A binder for this site on the archaeal RNA polymerase subunit Rpo5 must reconcile two kinds of chemistry: covering the hydrophobic side chains of a helix and a nearby strand, while accommodating the acidic groups and exposed backbone around them. None of the binders described here has been made or assayed, and all structures and binding effects are predictions.

Target sequence: MKKIDPTHHELVPEHVVLEEEEVEDLLQIYNITRDKLPLIKAADPVVKAIGARPGQVVKIIRRGSPAGEAVTYRLIIK

Starting nanobody, numbered sequentially like the target: QVQLVETGGGLVQPGGSLRLSCTASGFIFSDYDMTWYRQAPGKQRELVAVIYSKDNSTNYTDSVRGRFTISRDNTKNMVYLQMNSLKPEDTAVYYCNVVLGRSWGQGTQVTVSS

The two are predicted to dock like this:
């Protein structure tokens, strides 16, 4: 992956894999269940690049937009 | 770097009030949902309150609902926790953070005792 770093060529959102305790907090804070999270495929190039696996949750931070910064969360599926 | 500084704690009698403040830096404050947590000795940190950046709506854990009020001032990068009708069970160190933040301040001690 380090041969090409796509984050240097465009505004690629930051992706952070959550620990399970953090997922529990997320679900409590937003009063949702894991199955209500928006989804992202394990085959997604950024998901592959960070080594995340199905069943994990990623925090996605989008910066550099005229609307400011945005944070979303997605459940990784096959 | 994300930095959070909590102030306003102290010793208060049951039934009393305190107002906690949190100064935040290192991120675009107005874009983030903010939380207060507390941790009593020997217990896990627990969520107390959240204020959502999209519409400034709030939510609270059941044990504080109706007694505590979270608010924010986006012009000063501050979050507040107004605590009324304090009980001994509210004794804890209180922390603010962005939702799922991994950087923590020192917290502020609240002690409710007669």

Initially, the binder's CDR1 meets target Glu69 and Val71, while its Asp33, Leu47, Val50, Tyr52 and Val99 surround target Ile29 and Tyr30. In CDR3, Leu100 lies against target Leu18, Glu22, Leu26 and Tyr73, and Arg102 forms a salt bridge with target Glu22. This design is the first running best, and all mutations are in the binder.

Combining D31R, Y52F and V99S is predicted to strongly disfavor binding. Previously, Asp31 and Tyr52 hydrogen-bond to the backbones of target Glu69 and Ile29, respectively, and Val99 touches target Ile29 and Tyr30. The mutant cannot be placed reliably. Removing the tyrosine hydroxyl or putting serine against a hydrophobic surface could be responsible, as could the longer arginine.

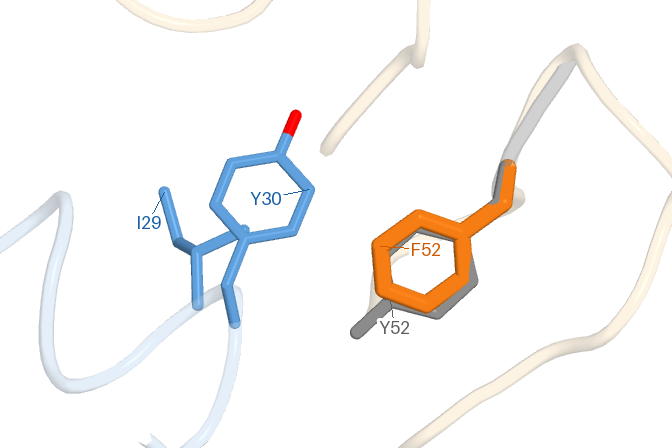
Y52F overlaid on the earlier pose near target Ile29 and Tyr30, with the old side chain gray, the new one orange and target residues blue. These views use one predicted model apiece and draw its polar contacts as dashes; the text follows the consensus of the predictions, so the two can differ.

In simulations, the D33F/Y52L mutant binds far less favorably than the running best, and its position is uncertain. Asp33 in CDR1 normally hydrogen-bonds to target Tyr30, while Tyr52 in CDR2 covers target Ile29 and Tyr30. Neither replacement side chain can hydrogen-bond, which may explain the loss.

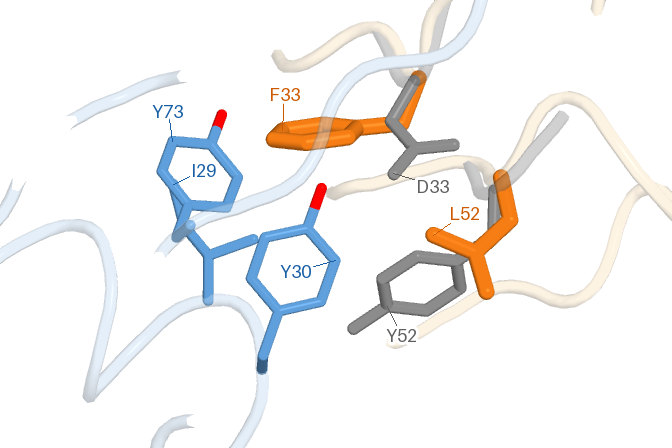
D33F and Y52L overlaid on the earlier pose, with target Ile29, Tyr30 and Tyr73.

The D31S/V50L mutant's predicted affinity rises above the running best. Ser31 keeps the hydrogen bond to the target's Glu69 backbone and lies against that residue, plausibly helped by shedding a negative charge beside a glutamate. In CDR2, Leu50 reaches target Tyr30 as well as Ile29. The pose shifts, bringing Leu100 against target Asp25 and breaking Tyr52's hydrogen bond. Both mutations are carried forward, their separate contributions unknown.

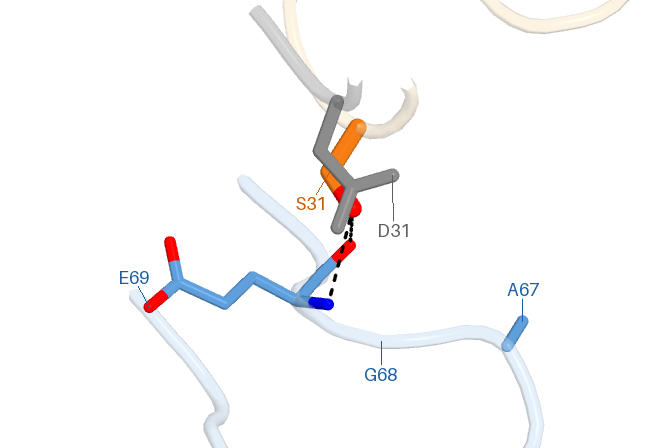
D31S beside target Ala67, Gly68 and Glu69.

Y52R with N56G is computed to be roughly neutral for binding. Arginine rests against target Tyr30 as tyrosine does, suggesting that its long side chain can substitute for the ring. Neither Asn56 nor Gly56, also in CDR2, engages the target consistently. The running best is unchanged.

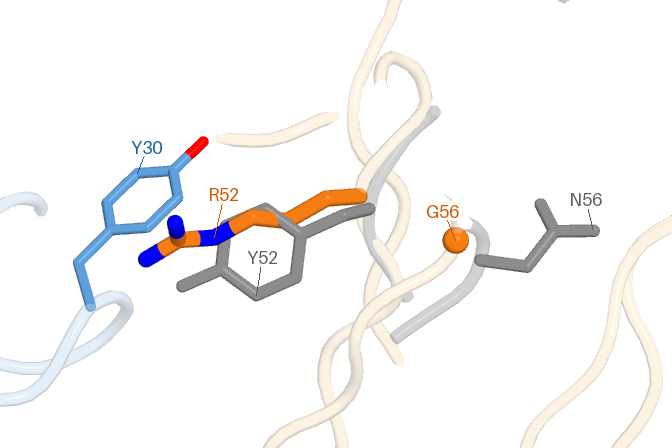
Y52R and N56G, with target Tyr30.

The L50V/R102L mutant is expected to bind much less tightly than the running best, and no dependable complex emerges. Valine offers less surface to target Ile29 and Tyr30, and leucine cannot replace Arg102's salt bridge with target Glu22. Since the starting design tolerates Val50, the missing charge is the likelier cause, although it is not isolated.

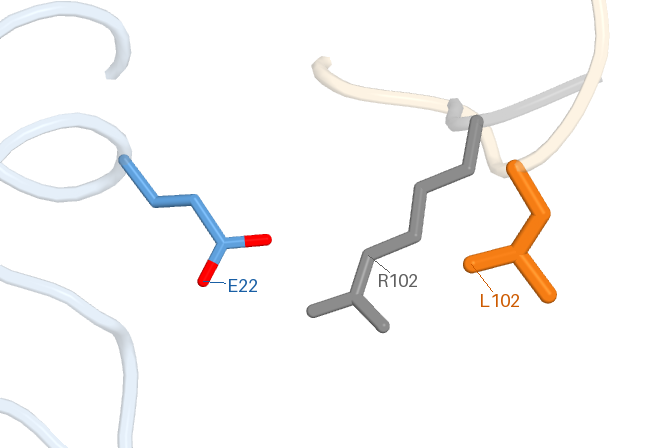
R102L overlaid on the earlier pose beside target Glu22.

Relative to the running best, I28V, Y32Q and Y52R together make a better predicted binder. Whereas Ile28 only touches target Glu69, the smaller Val28 also reaches Ala70 and forms a backbone-to-backbone hydrogen bond with Glu69. Gln32 exchanges tyrosine's hydrogen bond to target Glu69 for one to the Val71 backbone, and contacts Ala70 and Val71. Arg52 stays against target Tyr30.

Elsewhere, the binder's Phe27 pairs with target Ala67 through their backbones, and Asn59 bonds to the target's Tyr30 backbone. Ser31 releases target Glu69, and Leu100 leaves target Leu18. Slimmer side chains may let CDR1 settle closer to the target's main chain. All three mutations are kept.

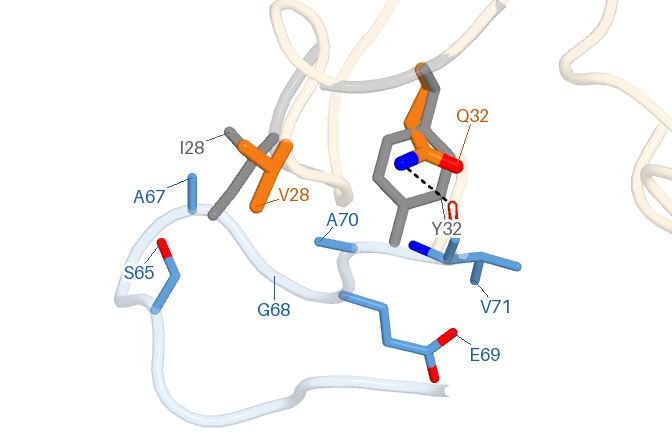
I28V and Y32Q near target Glu69, Ala70 and Val71, with the old binder overlaid on the new pose.

Introducing V28W, T35Y and R52L strongly disfavors binding in the model, leaving the complex poorly defined. Tryptophan may crowd Val28's close approach to target Glu69 and Ala70. Tyrosine adds bulk where Thr35 only grazes target Ile29, and leucine shortens the side chain resting on target Tyr30. Any of these could contribute.

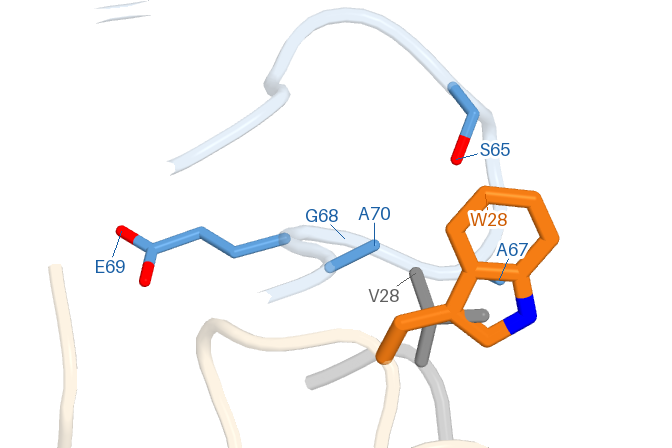
V28W near target Gly68, Glu69 and Ala70.

In simulations, the V28L/L50F/N59V mutant binds far less favorably than the running best and finds no trustworthy orientation. Larger residues replace Val28, beside target Glu69 and Ala70, and Leu50, beside target Ile29 and Tyr30. Valine also lacks the amide with which Asn59 in CDR2 can bond to the target's Tyr30 backbone. Crowding and lost hydrogen bonding are both plausible.

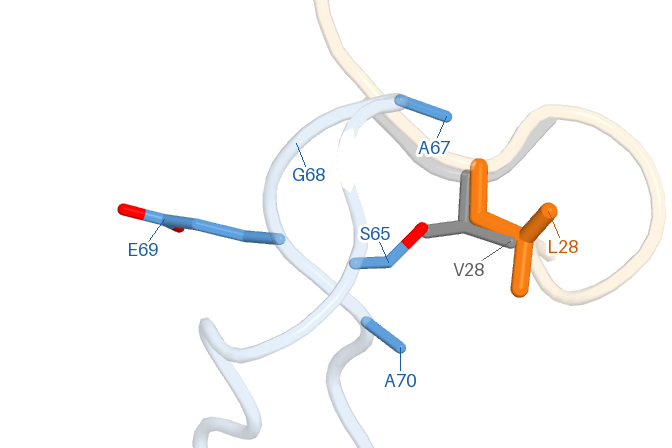
V28L overlaid on the earlier pose near target Glu69 and Ala70.

The L50Y mutant's predicted affinity sinks far below the running best. This substitution alone prevents reliable placement, suggesting that the space leucine fills against target Ile29 and Tyr30 cannot accept a rigid ring with a polar tip.

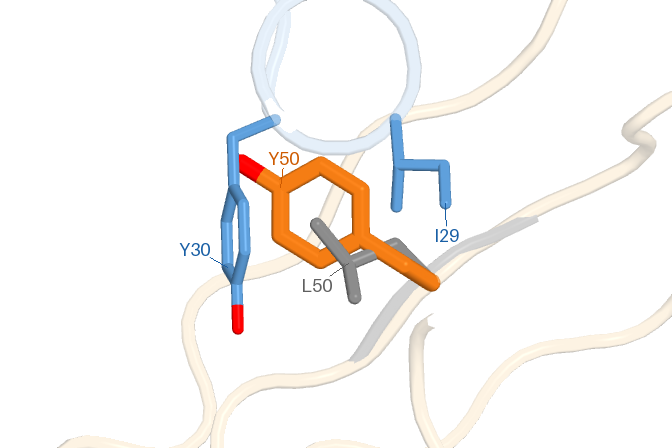
L50Y overlaid on the earlier pose beside target Ile29 and Tyr30.

V99L with L100W is computed to be highly unfavorable for binding, and the binding mode is unresolved. In the running best, Val99 contacts target Ile29 and Tyr30, and Leu100 nestles among target Asp25, Leu26 and Tyr73. Both replacements remain hydrophobic, so excess volume in CDR3 is a reasonable explanation.

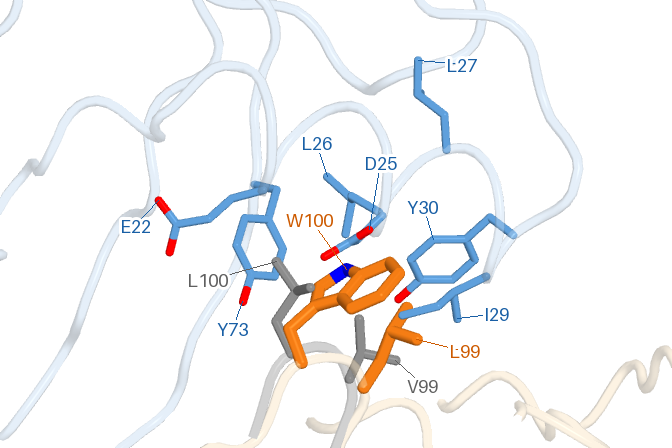
V99L and L100W overlaid on the earlier pose, with target Asp25, Leu26, Ile29, Tyr30 and Tyr73.

The R52K/V99P mutant is expected to bind much less tightly than the running best. Lysine still meets target Tyr30, proline still meets target Ile29 and Tyr30, and Leu100 regains target Leu18. However, Val28 loses target Ala70, and Gln32 loses its contact and hydrogen bond with target Val71. Proline's backbone constraint might disturb CDR1 indirectly, but lysine's role cannot be excluded.

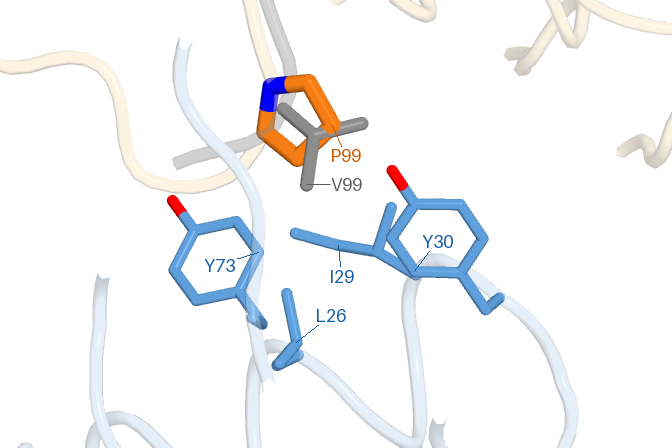
V99P among target Leu26, Ile29, Tyr30 and Tyr73.

Relative to the running best, V28I and Q32Y make a poorer predicted binder. Restoring these original residues recovers older contacts, including the Tyr32 and Ser31 hydrogen bonds to target Glu69. It sacrifices the bonds from binder positions 27, 28, 32 and 59 to the backbones of target Ala67, Glu69, Val71 and Tyr30, respectively. Because Arg52 remains, this supports the CDR1 pair as the source of the earlier gain.

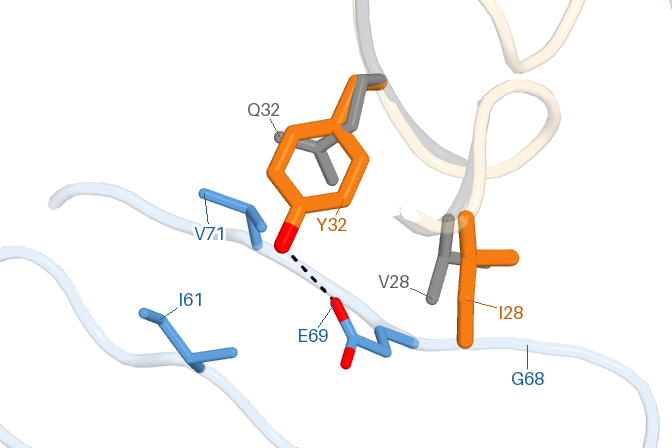
V28I and Q32Y near target Glu69 and Val71, with the old binder overlaid on the new pose.

S31T within CDR1 is predicted to strongly disfavor binding. Ser31 only brushes target Ala70, whereas threonine lies against target Glu69. These contacts do not explain so large a penalty for one added methyl group.

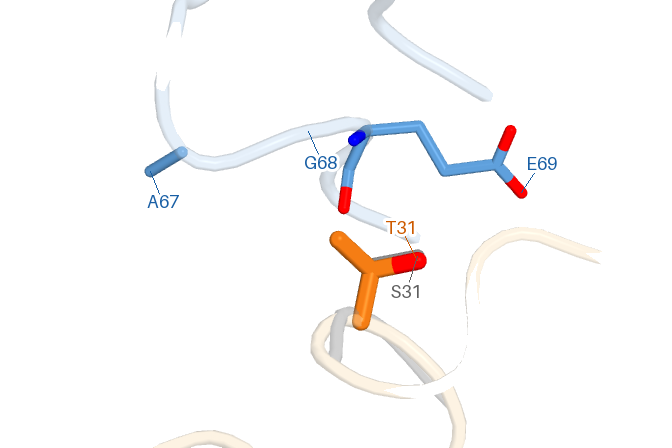
S31T near target Ala67, Gly68 and Glu69, with the old binder overlaid on the new pose.

In simulations, the F27L/R52Y/L100F mutant binds far less favorably than the running best, with no credible placement. Phe27 engages target Ala67 through backbone atoms that leucine shares, and Tyr52 has already been tolerated beside target Tyr30. Suspicion therefore falls on fitting phenylalanine into Leu100's space among target Asp25, Leu26 and Tyr73, without proof.

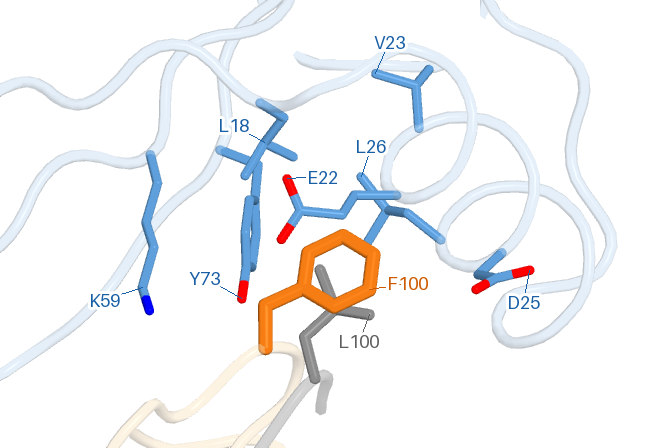
L100F near target Asp25, Leu26 and Tyr73.

The L50A/N59D mutant's predicted affinity drops far below the running best, and its pose is undetermined. Alanine probably leaves a gap against target Ile29 and Tyr30. Aspartate, unlike asparagine, cannot donate a side-chain hydrogen bond to the target's Tyr30 backbone. Either change could matter.

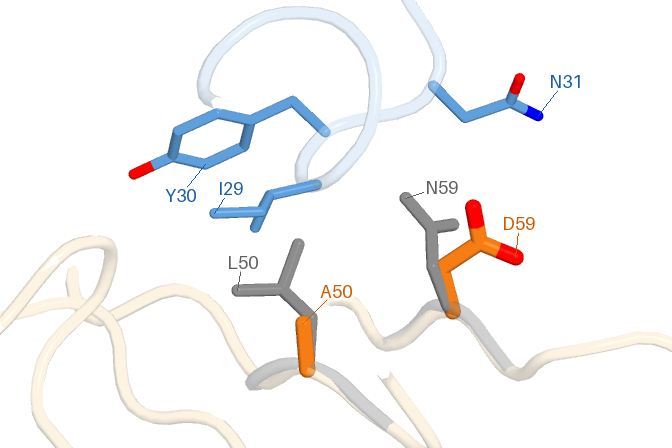
L50A and N59D overlaid on the earlier pose, with target Ile29, Tyr30 and Asn31.

F27M is computed to be favorable for binding. Methionine preserves the backbone pairing with target Ala67. The binder's Gly26 gains a backbone-to-backbone hydrogen bond with target Glu69, Val2 touches that glutamate, and the Val99 backbone bonds to target Tyr73. Val28 and Gln32 lose their packing against target Glu69 and Val71, respectively, but keep their hydrogen bonds. The benefit seems indirect, perhaps because a flexible side chain lets CDR1 adjust. The mutation is retained.

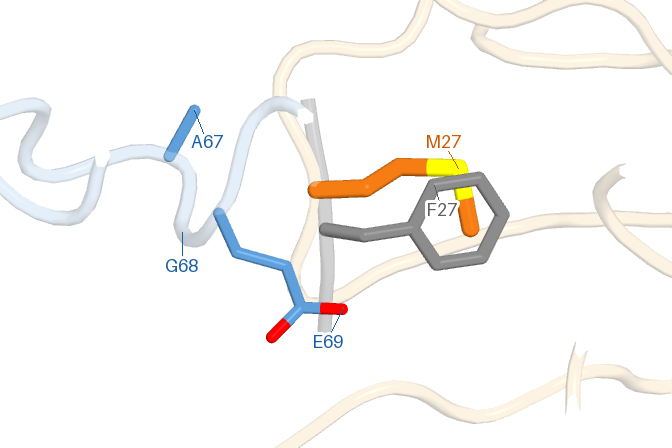
F27M beside target Ala67, Gly68 and Glu69.

The best design overall thus carries F27M, I28V, D31S, Y32Q, V50L and Y52R. It has a confidently modelled interface and is predicted to bind far better than the starting nanobody.

Final sequence: QVQLVETGGGLVQPGGSLRLSCTASGMVFSSQDMTWYRQAPGKQRELVALIRSKDNSTNYTDSVRGRFTISRDNTKNMVYLQMNSLKPEDTAVYYCNVVLGRSWGQGTQVTVSS

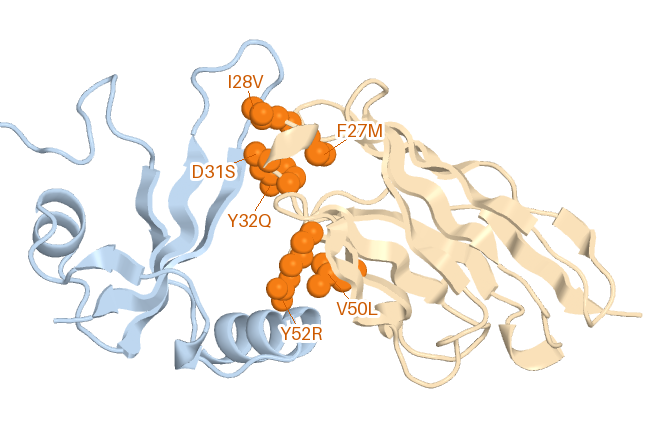
The whole final complex, with the target pale blue, the binder pale orange and side chains that differ from the start as orange spheres.

The predictions favor a binder whose CDR1 hydrogen-bonds to the target's backbone at Ala67, Glu69 and Val71, using the main chain of Gly26, a flexible Met27 and a compact Val28, together with Gln32 and a small Ser31. Around target Ile29 and Tyr30, they favor medium aliphatic residues at binder positions 47, 50 and 99, hydrogen-bonding Asp33 and Asn59, and arginine or tyrosine at 52. Leu100 suits the surface formed by target Leu26 and Tyr73, while Arg102 supplies a countercharge for target Glu22. The clearest substitutions to avoid are tyrosine at binder position 50 and threonine at 31. Evidence from combined mutations also argues, less directly, against enlarging 28, 99 or 100, shrinking 50, placing proline at 99, or removing the polar groups at 33, 59 and 102.